# Redesigning a nanobody against a YwqK family antitoxin

The target is a YwqK family antitoxin from Glycomyces: MGQEELTDTSAMPRVPDDDLDVDGDQRFSYEGRRFTGIGFEENRGGGRDEIAYRDGYQHGPARTIAADGTVLVEDWYCKAFRHGVSRQFRPDGSLAAAVAYDGGTVVWRVAFDGGVATEQWALPSDAPEQESIAKTRTVYDLPPVPGPSAAASLGVH

The starting nanobody, numbered sequentially like the target: QVQLVESGGGPVEAGGSLRLSCAASGRDAGDSFMAWFRQAPGKEREFLSVLTPFGTLLSIADSVKGRFTMSRDPAKITVYLQMNGLKPEDTAVYYCAASPSAFGFSSRGKLGAVDWGQGTQVTVSS

A model of the two together, with the target as the first chain:
């Protein structure tokens, strides 16, 4: 939950990144108040980086957009954690990779060529990291992360 | 954190070629965006190129476009910078960098920690 609220940005405040203040805990403010909205800046390729915030934390999509408008990278955050399915695209717009983060930890990844999965990996269900991942999700009330079958489904975060 | 070690630098004649390597290790190495930067004496560090973890080019600096090519080992533990047509102006210390996010390499760098290598010297003689 939370991702859909920030993907419709037509009514959200849009603020240049230069106008945001950040504290030592990575909390963002605009005009003295915790920021909810979209921060943006020109990226090194002549395109645009856009970052969604809620109550001063990164929350929702974070996108690297090429000069021609092509989305090259779409990451997702929840309560400042990198959380959900991150997707990377080629310059022609085709999906190159999907990587799932659960509270900041990679839990699976899939690479694509020509629409076909060419490589995939998932954290084993018995890996020792699973306990700390579940604890983090519970402590911070993070939503479940979709499984690898969602890798090609662009609407699933 | 990602540990980064550059190699392959050295002296080279103008018009020559070099291939720099950056060996990455650590828990997050295979899931990092990887970049090359350089710093000439008395100048600020200059961005050159950045790849996604899967080897997709996100950006390359105009100053080296057509001459430098960045690539990534399919195993995602090593990135390369192939430098062709080298000029005396390319003389610099070359740094490999890693970040969990492409935003770590933005000019403002507000998001994402960046891990840096120690650098490797490239010296181009005329």

All structures and binding outcomes here are computed rather than measured.

## Trial 1

Q: How does the binder fare with S106->L and S107->Q in CDR3?

A: Far worse in prediction. S106 hydrogen-bonds to target E41, which leucine's side chain cannot do, while S107 only grazes target R44. The variant has no reliable pose, so its contacts are unknown.

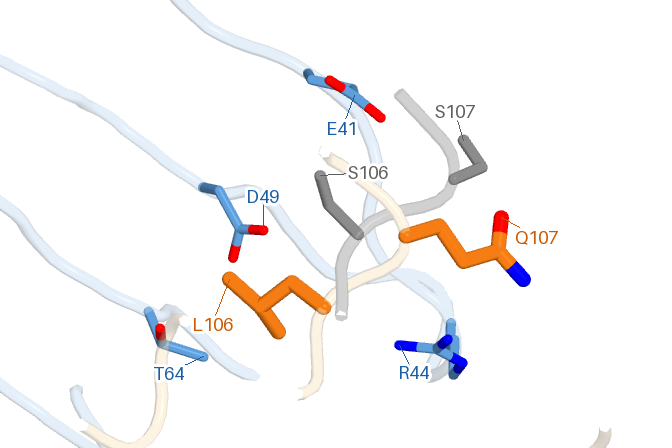
S106->L and S107->Q near target E41 and R44, with old side chains gray, new ones orange and target residues blue. Dashes in these pictures mark polar contacts in a single prediction; the text follows the consensus of the predictions, so the two can differ.

## Trial 2

Q: Would skipping R108->S and K110->D in CDR3 mean missing a better binder?

A: No, predicted binding declines sharply. R108 forms salt bridges with target D17 and D18, and K110 hydrogen-bonds to the backbone of target D17 and L20. No convincing pose remains. Replacing two positive charges with a neutral and a negative one probably suits this acidic patch poorly.

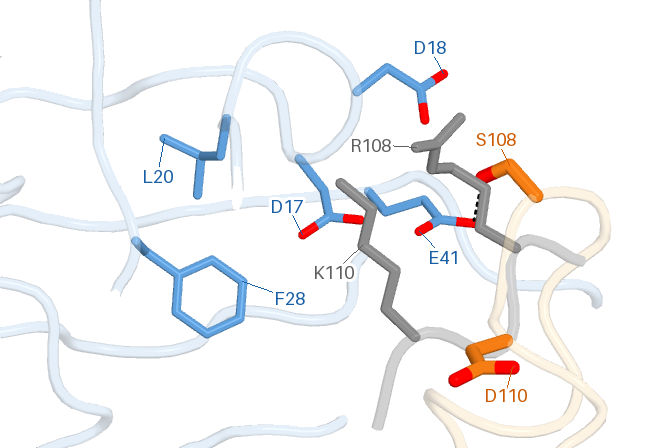
R108->S and K110->D near target D17, D18 and L20.

## Trial 3

Q: Do T52->H in CDR2 and S107->W in CDR3 help or hurt?

A: They hurt predicted binding badly. T52 hydrogen-bonds to target Q88, and S107 lies beside target R44. Either bulky ring might crowd the interface, but the pose is too uncertain to tell.

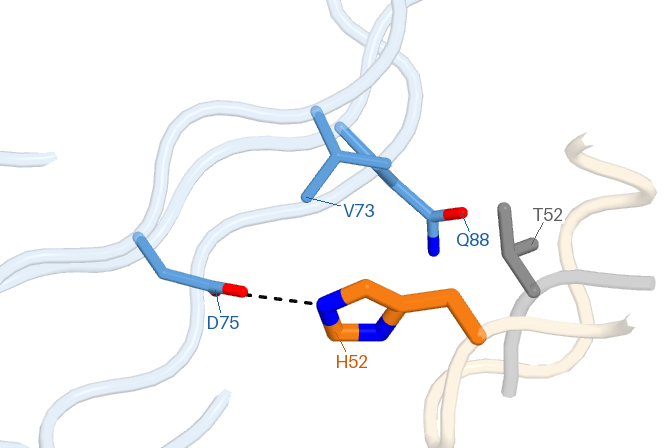
T52->H near target V73, D75 and Q88.

## Trial 4

Q: How do L58->P in CDR2 and R108->S in CDR3 alter recognition?

A: Predicted recognition worsens, with no dependable pose. L58 rests against target L72 and V73, and proline offers less reach and a constrained backbone. Serine cannot replace R108's salt bridges.

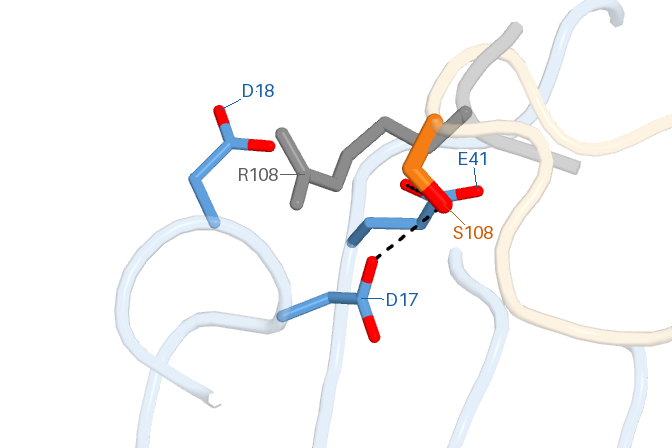
R108->S near target D17, D18 and E41.

## Trial 5

Q: Do G30->E in CDR1 and F54->S in CDR2 weaken the binder?

A: No, it is predicted to be stronger. G30 has no lasting contact, whereas E30 forms a salt bridge with target R109. F54 only brushes target Q88 and A111, whereas S54 hydrogen-bonds to Q88 through both backbone and side chain. Either gain may matter, and both substitutions enter the working design.

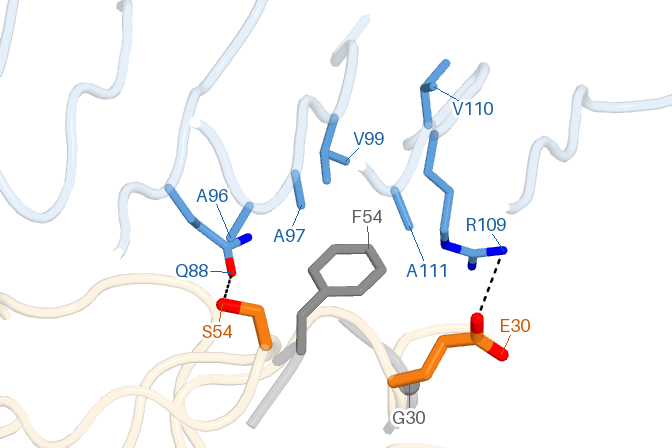
G30->E and F54->S near target R109 and Q88.

## Trial 6

Q: Is binding better after R27->Y and D31->K in CDR1, or not?

A: It is predicted to be much worse, with no trustworthy pose. Both original residues form salt bridges, R27 with target E129 and D31 with target R109. Tyrosine is uncharged, and lysine would probably repel R109.

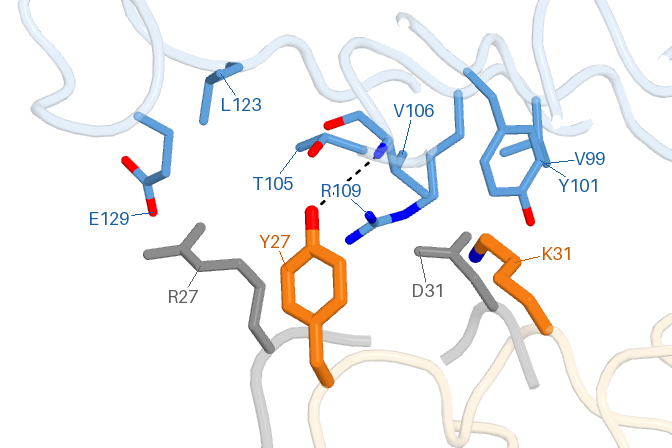
R27->Y and D31->K near target E129, V106 and R109.

## Trial 7

Q: How does the variant with E30->D in CDR1 and S106->A in CDR3 compare with the working design?

A: It fares far worse in the model. Aspartate keeps the charge but seems too short to bridge to target R109. Position 106 stays marginal. Despite some new contacts elsewhere, binder S54 loses both bonds to target Q88, which may contribute.

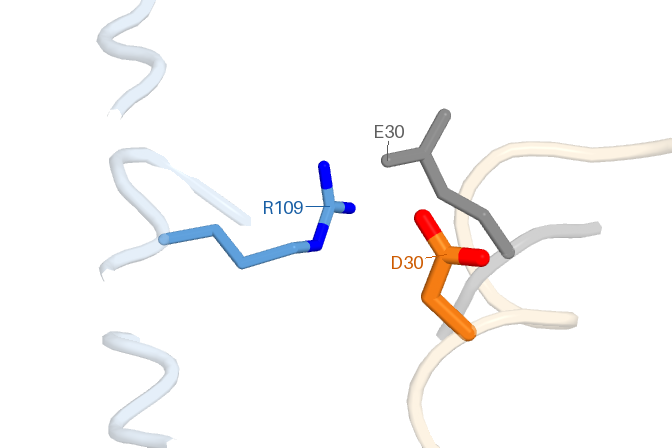
E30->D near target R109.

## Trial 8

Q: Would passing over E30->G in CDR1 and S107->R in CDR3 sacrifice a better binder?

A: No, predicted binding declines. Glycine gives up the salt bridge to target R109. Where S107 skims target E41 and R44, arginine finds no stable partner, so its charge apparently goes unused.

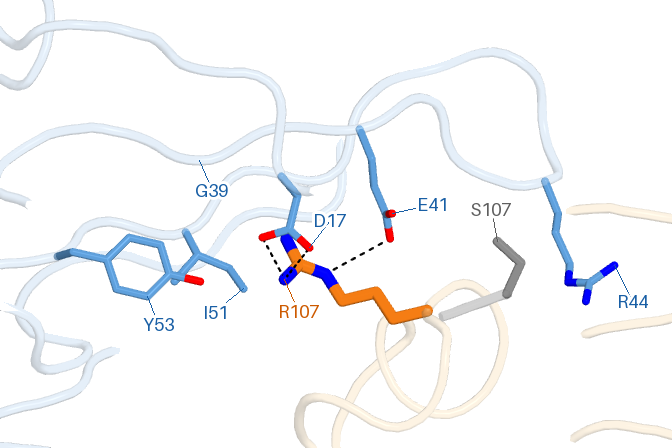
S107->R near target E41 and R44.

## Trial 9

Q: Do S54->P in CDR2 and S106->A in CDR3 help or hurt?

A: They hurt, by prediction. Proline, lacking both a hydroxyl and a backbone NH, trades the hydrogen bonds to target Q88 for packing against Q88 and A96. A106 remains peripheral. The pose shifts, and binder P100 loses its backbone bond to target R82.

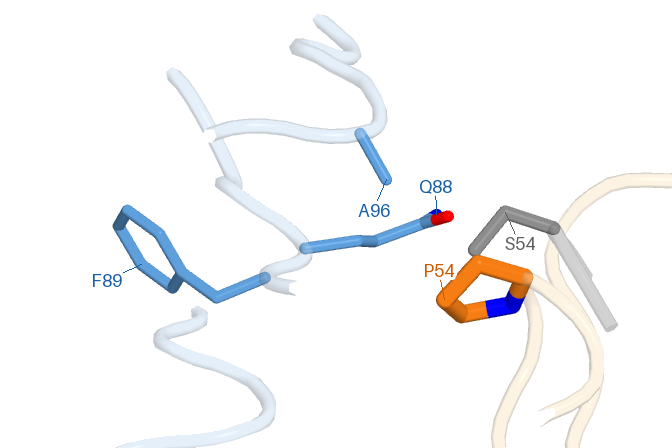
S54->P near target Q88, F89 and A96.

## Trial 10

Q: How do R27->H in CDR1 and S106->R in CDR3 change recognition?

A: Predicted recognition improves. H27 gives up the salt bridge to target E129. But where S106 hardly reaches the target, R106 forms salt bridges with its D17, E41 and D49. A long, positive side chain among these acids is the likelier source of the gain, though it is not tested alone. Both substitutions join the working design.

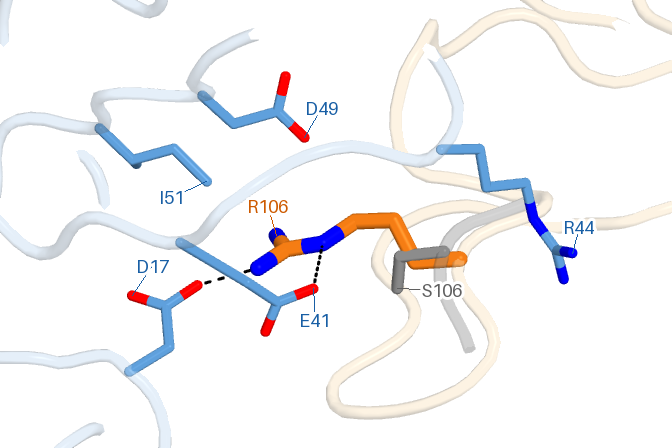
S106->R near target D17, E41 and D49.

## Trial 11

Q: Do F103->W and L111->F in CDR3 make a weaker binder?

A: Yes, a much weaker one in prediction. W103 keeps phenylalanine's contacts with target I51 and A62 but loses D49. F111 packs against target D17, F28 and I51, where leucine only grazes I51 and Q58. The extra bulk may unsettle the fit, since binder S54 loses a bond to target Q88 and binder L58 leaves target L72.

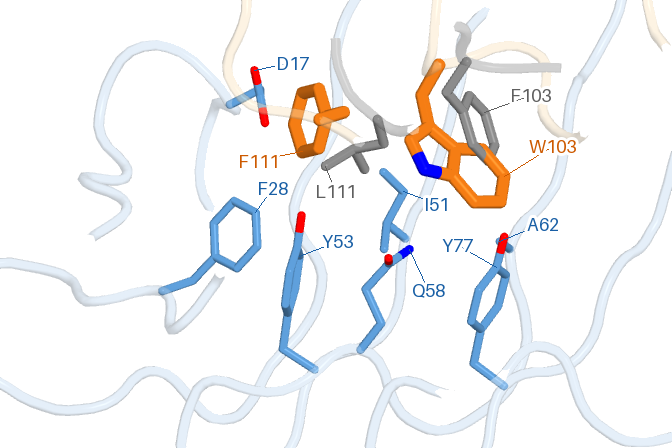
F103->W and L111->F near target F28, I51 and A62.

## Trial 12

Q: Is binding better after S59->H in CDR2 and R108->K in CDR3?

A: Yes, it is predicted to be better. S59 touches target R44 and bonds to its backbone. The larger H59 lies along target N43, R44 and G45, bonding to the G45 backbone. K108 preserves the salt bridge to target D18, and binder A102 gains contact with target V73. Histidine's broader fit plausibly helps, and both substitutions are carried forward.

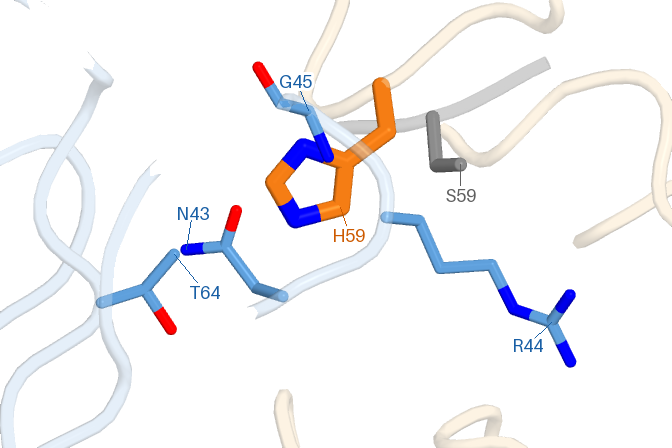
S59->H near target N43, R44 and G45.

## Trial 13

Q: How does the binder fare with F33->V in CDR1 and S54->R in CDR2?

A: Far worse in prediction. The smaller valine loses phenylalanine's hydrophobic contact with target V73. R54 keeps the backbone bond to target Q88 but loses the side-chain one. Its new contact with target A97 and salt bridge to target E119 apparently cannot compensate.

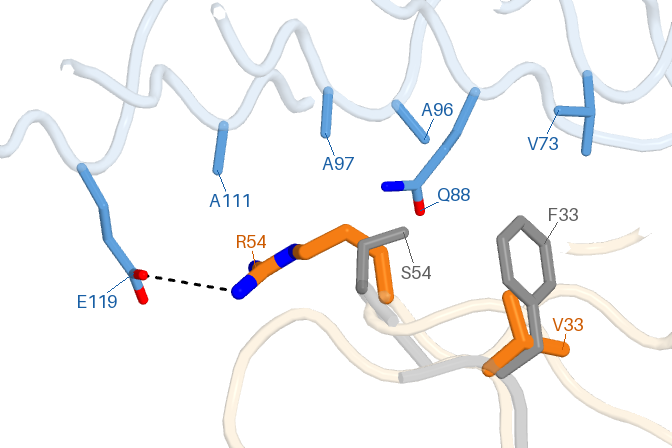
F33->V and S54->R near target V73, Q88 and E119.

## Trial 14

Q: Would dropping S54->M and T56->G in CDR2 mean overlooking a better binder?

A: No, expected binding falls steeply. Methionine packs against target Q88, A97 and A111, but keeps only the backbone bond to Q88. Glycine loses threonine's light contact with target F89, R90 and A96, and may loosen the loop.

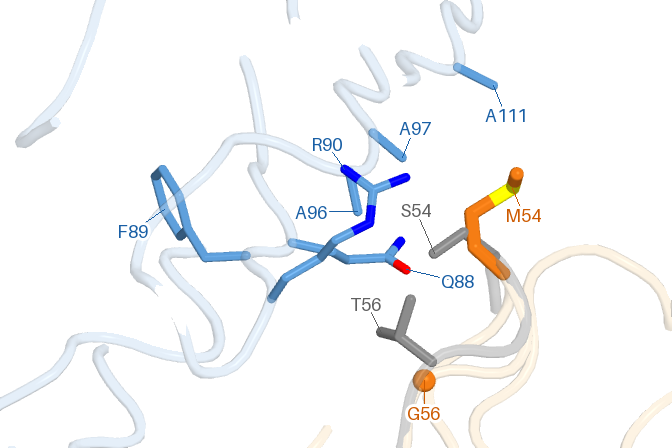
S54->M and T56->G near target Q88, F89 and A97.

## Trial 15

Q: Do S107->Q and K110->F in CDR3 help or hurt?

A: They hurt modelled binding. Q107, like serine, only skims target R44. Phenylalanine cannot donate lysine's hydrogen bonds to the backbone of target D17 and L20, and finds no lasting contact, making it the likelier cause.

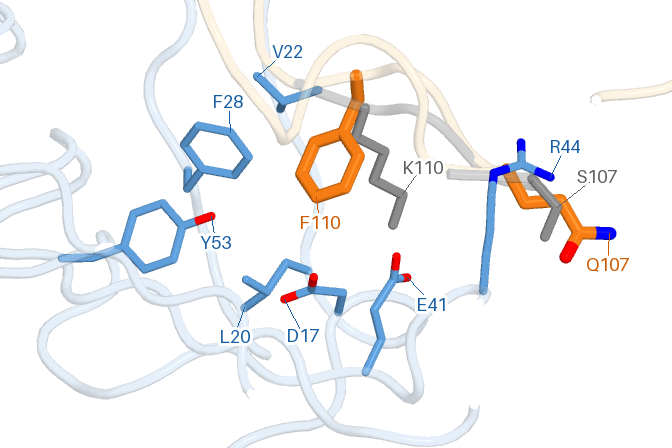
S107->Q and K110->F near target R44, D17 and L20.

## Trial 16

Q: How do R106->S and K108->R in CDR3 affect recognition?

A: Predicted recognition worsens. S106 loses the salt bridges to target D17 and E41. R108 bridges to target D17 as well as D18, but this apparently falls short of replacing them, again suggesting that arginine matters at 106.

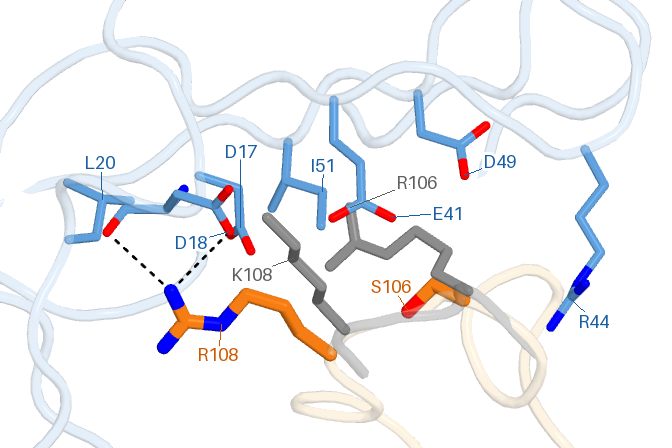
R106->S and K108->R near target D17, D18 and E41.

## Trial 17

Q: Do S54->K and T56->Q in CDR2 weaken the binder?

A: Yes, greatly, according to the prediction. Lysine reaches target A97 and forms a salt bridge with target E119, but loses both bonds to target Q88. Q56 stays as peripheral as threonine, so the lost bonds are the likelier explanation.

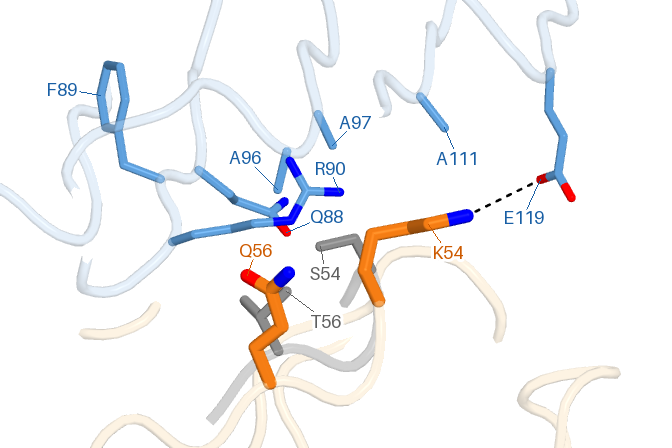
S54->K and T56->Q near target Q88, R90 and E119.

## What the target wants

The best design comes from trial 12 and carries R27->H, G30->E, F54->S, S59->H, S106->R and R108->K. It is predicted to bind far better than the start, with a confidently modelled interface.

Its sequence: QVQLVESGGGPVEAGGSLRLSCAASGHDAEDSFMAWFRQAPGKEREFLSVLTPSGTLLHIADSVKGRFTMSRDPAKITVYLQMNGLKPEDTAVYYCAASPSAFGFRSKGKLGAVDWGQGTQVTVSS

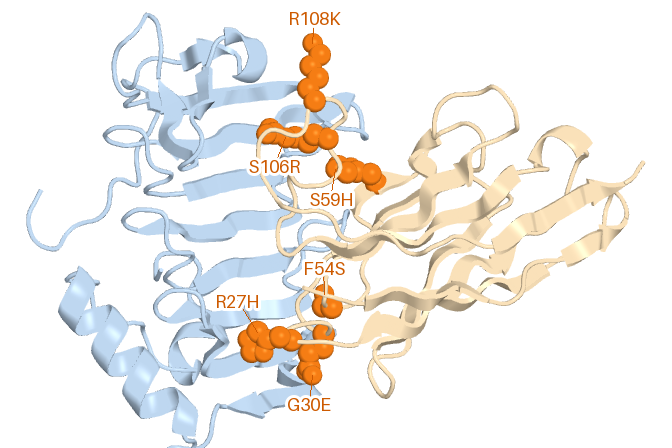
The final complex, with the target pale blue, the binder pale orange and side chains that differ from the start as orange spheres.

The predictions favor matched charges at two sites. In CDR3, R106 and K108 meet the target's acidic D17, D18 and E41, while K110 bonds to the nearby target backbone. In CDR1, E30 and D31 pair with target R109, and glutamate's length appears useful at 30.

In CDR2, they favor small hydroxyl-bearing residues, T52 and S54, bonding to target Q88, and H59 along the target's N43 to G45 stretch. Hydrophobic packing completes the interface: binder F33 on target V73, L58 on target L72, and F103 and L111 around target I51.

Because the substitutions come in pairs, individual roles remain inferences. With that caution, the predictions disfavor long side chains or proline at binder position 54, larger rings at 103 and 111, a smaller residue at 33, a positive charge at 31, and loss of positive charge at 106, 108 or 110. No variant that enlarges S107 improves on the working design.